The binder covered a largely hydrophobic surface of a GGDEF domain-containing protein from Anaeromicrobium sediminis, made up of β-strands, their flanking helices and a rim of polar loops. The 76-residue minibinder laid two helices against this surface and ran its C-terminal strand between two target strands.

Target sequence: MKKINDTYGHQVDDQVIIKISKLLTDICRETDYVGRYGGEEFLVVLTDNNEDGAKNFSERFRREVENLDFGLPTQVTVSGGVKTYENESAEEMIKLADGALYEAKERGRNCIISA

Starting binder: SILEIYLKAASYLDSLSEQEKQGKNVSEAKKLIKKILLLIKKGDPDFIEALEEFRKYVKENNIELEDKAIVFAFRI

In silico complex, binder last:
Amino acid sequence: MKKINDTYGHQVDDQVIIKISKLLTDICRETDYVGRYGGEEFLVVLTDNNEDGAKNFSERFRREVENLDFGLPTQVTVSGGVKTYENESAEEMIKLADGALYEAKERGRNCIISA
Amino acid sequence: SILEIYLKAASYLDSLSEQEKQGKNVSEAKKLIKKILLLIKKGDPDFIEALEEFRKYVKENNIELEDKAIVFAFRI
Repeated sequence: MKKINDTYGHQVDDQVIIKISKLLTDICRETDYVGRYGGEEFLVVLTDNNEDGAKNFSERFRREVENLDFGLPTQVTVSGGVKTYENESAEEMIKLADGALYEAKERGRNCIISA
Repeated sequence: SILEIYLKAASYLDSLSEQEKQGKNVSEAKKLIKKILLLIKKGDPDFIEALEEFRKYVKENNIELEDKAIVFAFRI
């Protein structure tokens, strides 16, 4: 797992991060890349996959997080998006991820946006 | 950056998998690129030489590759 503690906010309980990371380890392929680029933001590069498989993966992940017991009084969910990249830089990927996160927020969170 | 290198290697694997579904024999190229992805993930600089060998292999075998990677980004 890449560095977890940037100076970005610490609103999310560490035990939530640990459980989410464990779930990703369990469902990601060995060749998938999981990167954390903020306190609460993750980027997953899916390999040996296609857009339909990526939609199924992300929706499965969303659902499993929604149903996971974090031992907290508040429901924990994830929001995000799936996007196909063609020769984009890391900075452009982060911009696209932020766009998907913004759209998910507008739709009420706990959703996956396909671009 | 390492992420950009990883994305390109991942796009190669995705391209090879699509060609395999179309009936092309790319199993050896897939083995090579999977090894490269794992080397990059653990920060092993051997990936540099392995990528060079991979590019030579695909050129010699007339294997065409597309630069497309699939990314899932999310926030808690």

Every structure and effect described here came from computational prediction of the interface, with nothing measured. Each mutant was compared with the parent sequence, the best binder up to that point, and its substitutions were kept only where stated.

## Val71Pro

Binder Val71, in the strand, touched target Leu43 and Met93 and formed a backbone hydrogen bond with Lys83. The predicted effect of proline was strongly negative. The complex could not be modelled reliably, plausibly because proline lacks the amide hydrogen used in strand pairing.

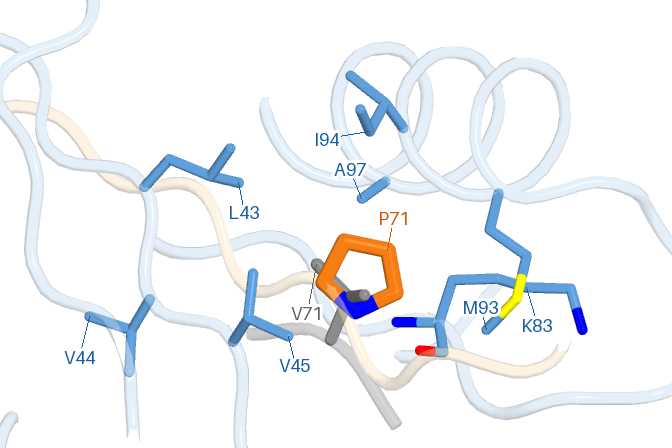
Val71Pro, with the old side chain gray, the new one orange, and target residues including Leu43, Lys83 and Met93 blue. These views use one predicted model apiece and draw its polar contacts as dashes; the discussion ignores those that don't recur across predictions.

## Leu3Thr

In the binder's first helix, Leu3 rested against target Tyr33, Leu43 and Ala90. Threonine was predicted to be harmless. It only grazed those residues, suggesting that close packing here was dispensable.

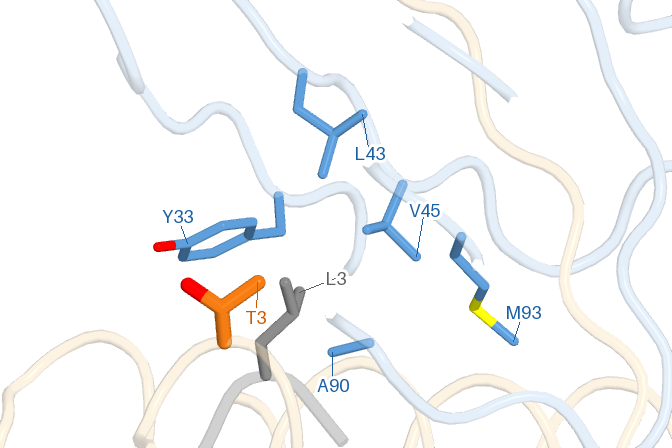
Leu3Thr beside target Tyr33, Leu43 and Ala90.

## Ala69Gln

Binder Ala69, in the loop before the strand, paired its backbone with target Tyr85. Predicted affinity decreased with glutamine. No dependable arrangement emerged, and the longer side chain may have lacked room.

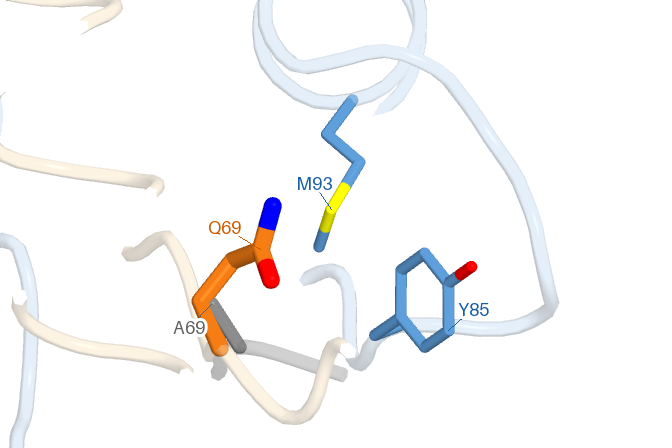
Ala69Gln with target Tyr85 and Met93.

## Lys34Tyr + Ile70His + Phe74Ala

Lys34, in the binder's second helix, brushed target Thr31, while strand residue Ile70 paired with target Leu46 and touched Asn50. Binder Phe74 sat among target Ile20, Leu24, Phe42, Phe61 and Val78. The mutant underperformed in silico and could not be placed with confidence. Losing the phenyl ring was a plausible cause, though no substitution was tested separately.

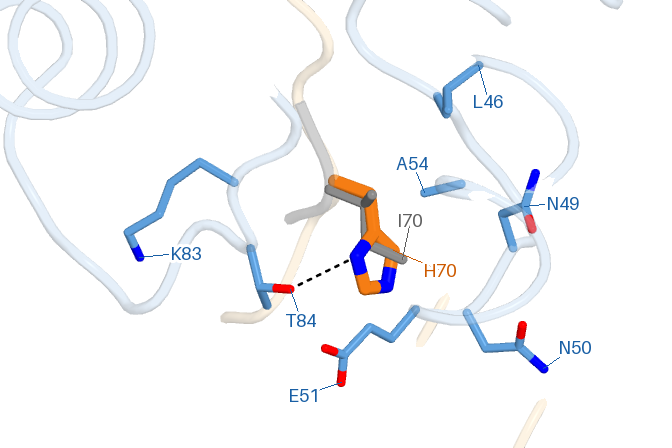
Ile70His near target Leu46, Asn50 and Ala54.

## Arg75Gln

From the binder strand, Arg75 made salt bridges to target Glu40 and Glu41, touched Leu101 and paired with Ser79. Predicted affinity was essentially unchanged. Glutamine kept the packing and backbone bond, and a new hydrogen bond to target Lys105 perhaps offset the lost salt bridges.

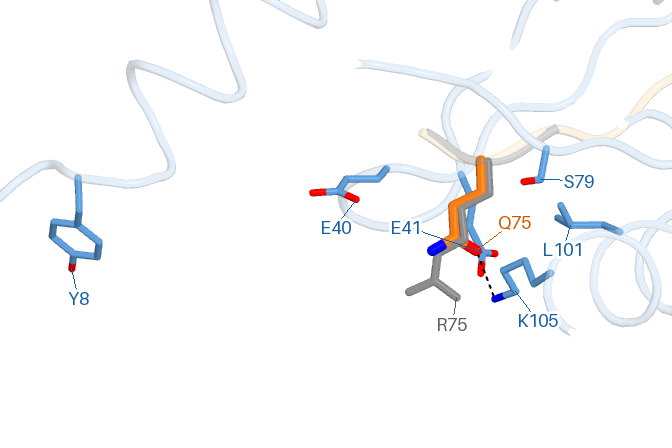
Arg75Gln among target Glu40, Glu41, Leu101 and Lys105.

## Leu3Met

Methionine replaced binder Leu3 against target Tyr33, Leu43 and Ala90. The predicted effect was neutral. It packed against the first two of these, again suggesting a tolerant position.

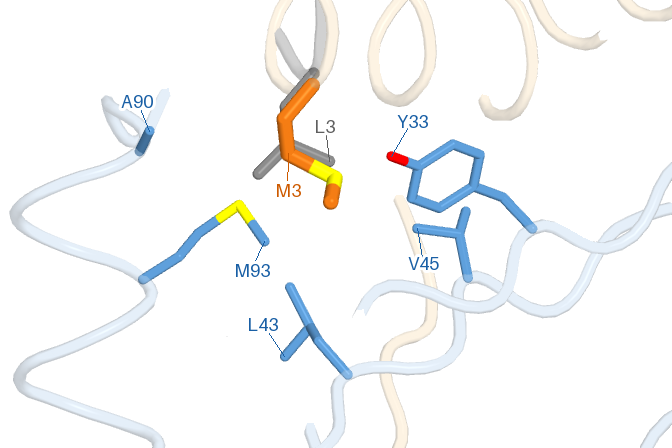
Leu3Met facing target Tyr33, Leu43 and Ala90.

## Ile76Asn

The binder's terminal Ile76 contacted target Val12, Val16, Ile20 and Phe42, with a backbone bond to Glu40. Asparagine was predicted to be very harmful. The model gave no trustworthy placement, and a polar amide probably suited this hydrophobic patch poorly.

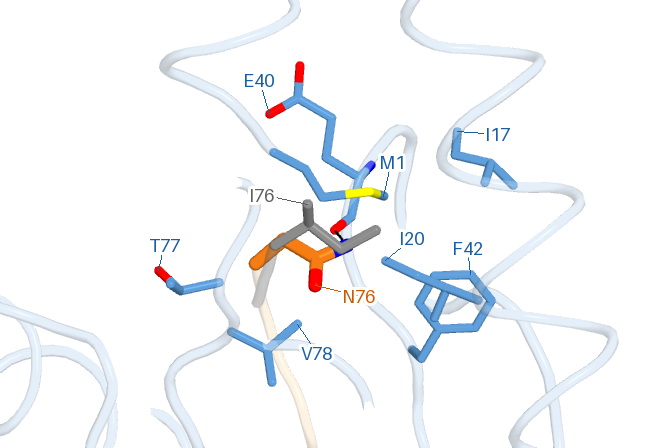
Ile76Asn near target Ile20, Glu40 and Phe42.

## Leu3Thr + Asp67Pro + Ile70Val

Binder Leu3 lay on target Tyr33, Leu43 and Ala90, and loop residue Asp67 skimmed target Tyr85, Glu86 and Asn87. Binder Ile70 paired with target Leu46 and touched Asn50. Predicted affinity increased, and all three substitutions entered the parent sequence.

Thr3 hydrogen-bonded to target Tyr33, Pro67 leaned on target Tyr85, and Val70 added packing against target Leu46, Asn49 and Ala54. Binder Leu13 also reached target Thr47. Since Leu3Thr alone had been neutral, a stiffer loop or better-fitting strand may have contributed, but their shares were unresolved.

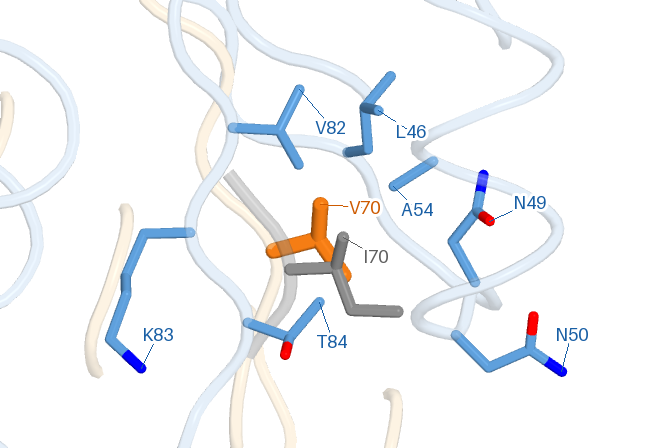
Ile70Val with target Leu46, Asn49, Asn50 and Ala54.

## Phe74Val

Binder Phe74 filled a pocket lined by target Ile20, Leu24, Phe42, Val44, Phe61 and Val78. With valine, predicted affinity was lower. Backbone pairing with target Phe42 survived, but the shorter side chain missed Ile20, Leu24 and Val44, probably leaving the pocket underfilled.

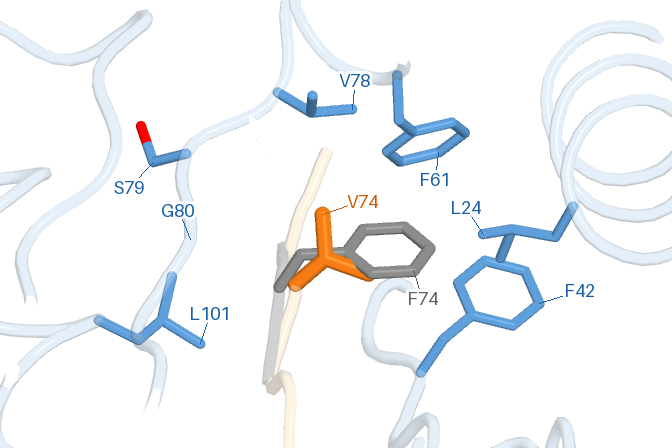
Phe74Val among target Leu24, Phe42, Phe61 and Val78.

## Lys68Arg

Binder loop residue Lys68 made only glancing contact with target Tyr85. Arginine performed about equally in silico. Its contact was just as marginal, consistent with a conservative exchange at the periphery.

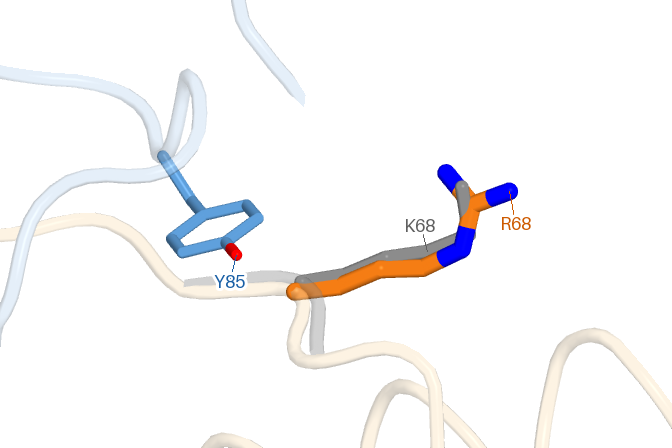
Lys68Arg next to target Tyr85.

## Tyr6Glu

Tyr6, on the binder's first helix, lay against target Tyr33 and Val45 and hydrogen-bonded to the Thr31 backbone. Predicted affinity decreased sharply, and no reliable complex was obtained. Glutamate presumably could neither replace the ring's packing nor donate the hydroxyl's hydrogen bond.

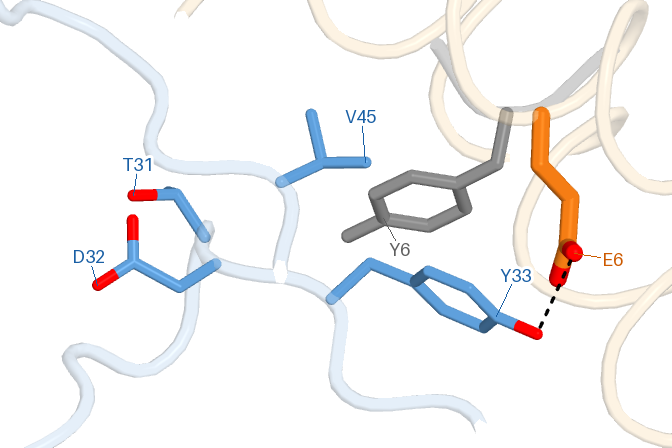
Tyr6Glu with target Thr31, Tyr33 and Val45.

## Ala69Gly

In the parent sequence, Ala69 now touched target Met93 as well as pairing with Tyr85. Glycine was predicted to be helpful and was kept. The backbone bond remained without the Met93 contact, while binder Glu4 and Val71 gained target Ile94 and lost Ala90 and Leu43, respectively. Together with the glutamine result, this suggested a position favoring minimal bulk.

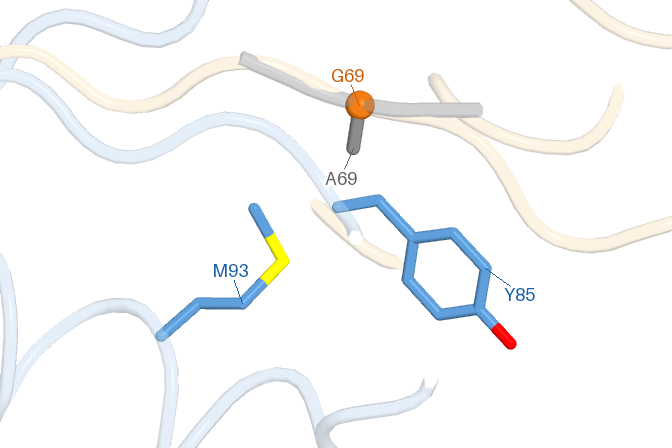
Ala69Gly beside target Tyr85 and Met93.

## Asp14Glu

Binder Asp14, in the first helix, touched target Thr47 and hydrogen-bonded to the backbone of Asp48, close to that residue's negative charge. Glutamate had a negative predicted effect. It made the same contacts, and the small packing shifts around binder Val70 and Val71 offered no clear explanation.

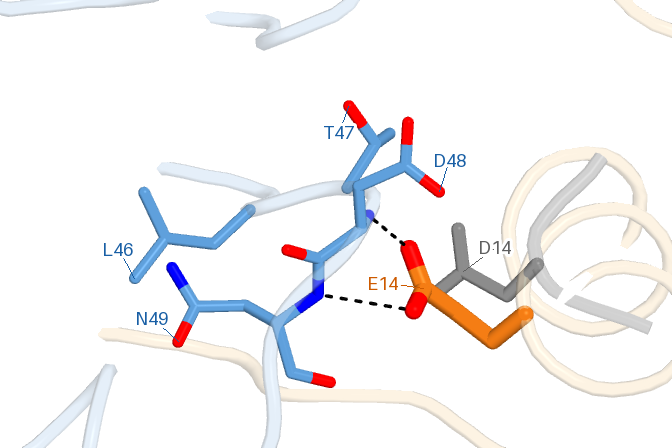
Asp14Glu near target Thr47, Asp48 and Asn49.

## Glu20Ile

Further along the binder's first helix, Glu20 had no persistent contact with the target. The isoleucine mutant outperformed the parent sequence in silico and replaced it. Ile20 made no steady contact either, so the effect was probably indirect. Binder Ser11, Asp14 and Lys34 gained contacts with target Tyr85, Asn49 and Thr31, respectively, although others were lost, including the backbone bond from binder Ile76 to target Glu40.

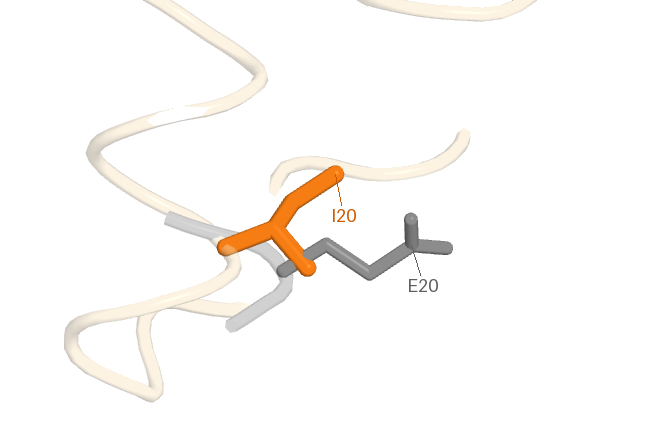
Glu20Ile, with no target residue near enough to draw.

## Phe74Tyr

This substitution added a hydroxyl to binder Phe74, in the pocket containing target Ile20, Leu24 and Phe42. Predicted affinity was much lower. Tyrosine hydrogen-bonded to target Ser58 and kept the backbone pairing, but lost packing against those three residues. Accommodating the polar group likely pulled the ring away from its hydrophobic partners.

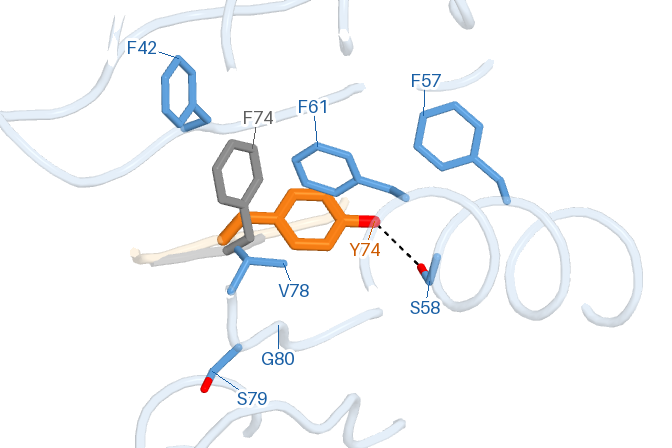
Phe74Tyr among target Phe42, Ser58, Phe61 and Val78.

## Val71Gly

Binder Val71 nestled against target Leu43, Lys83 and Met93. Glycine was predicted to be harmful. Only its backbone bond to target Lys83 remained, suggesting that the position needed side-chain packing, and perhaps valine's preference for strands, as well as pairing.

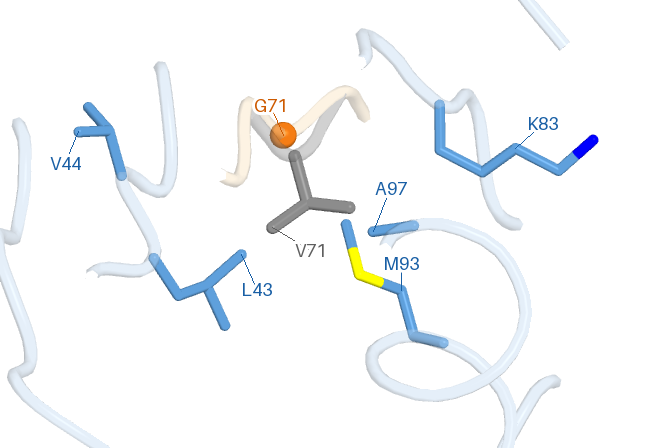
Val71Gly with target Leu43, Lys83 and Met93.

## Asp44Ser

Asp44 sat in a binder loop without lasting target contact. The predicted effect of serine was positive, and it was retained. Ser44 also stayed off the interface, while binder Lys34 gained a salt bridge to target Glu30. Removing a negative charge may have favored approach to this acidic rim, but no direct contact explained the gain.

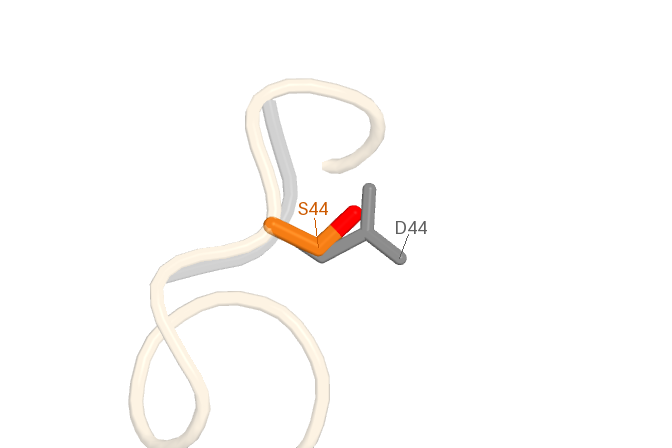
Asp44Ser, with no target residue close enough to show.

## The resulting binder

The best design carried Leu3Thr + Glu20Ile + Asp44Ser + Asp67Pro + Ala69Gly + Ile70Val. It far outperformed the starting binder in silico, with a confidently modelled interface.

Final sequence: SITEIYLKAASYLDSLSEQIKQGKNVSEAKKLIKKILLLIKKGSPDFIEALEEFRKYVKENNIELEPKGVVFAFRI

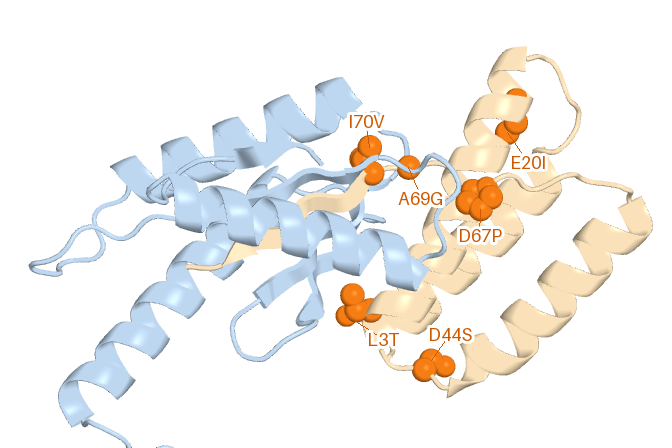
The final complex, with the target pale blue, the binder pale orange and side chains that differ from the start as orange spheres.

## What the target favors

The predictions favored a binder strand paired with the target on both edges and anchored by hydrophobic side chains: valine at binder position 71, phenylalanine at 74 and isoleucine at 76. Binder Phe72 also packed extensively but was never varied. On the binder's first helix, they preferred aromatic Tyr6 and the short side chain of Asp14 to glutamate. Leading into the strand, they favored Gly69, along with Pro67 and Val70, which were introduced only in combination.

Binder positions 3, 68 and 75 tolerated the alternatives tried, and replacing acidic residues away from the interface, at 20 and 44, was predicted to help. The predictions argued against proline or glycine at 71, glutamine at 69, a smaller or hydroxylated side chain at 74, and a polar one at 76.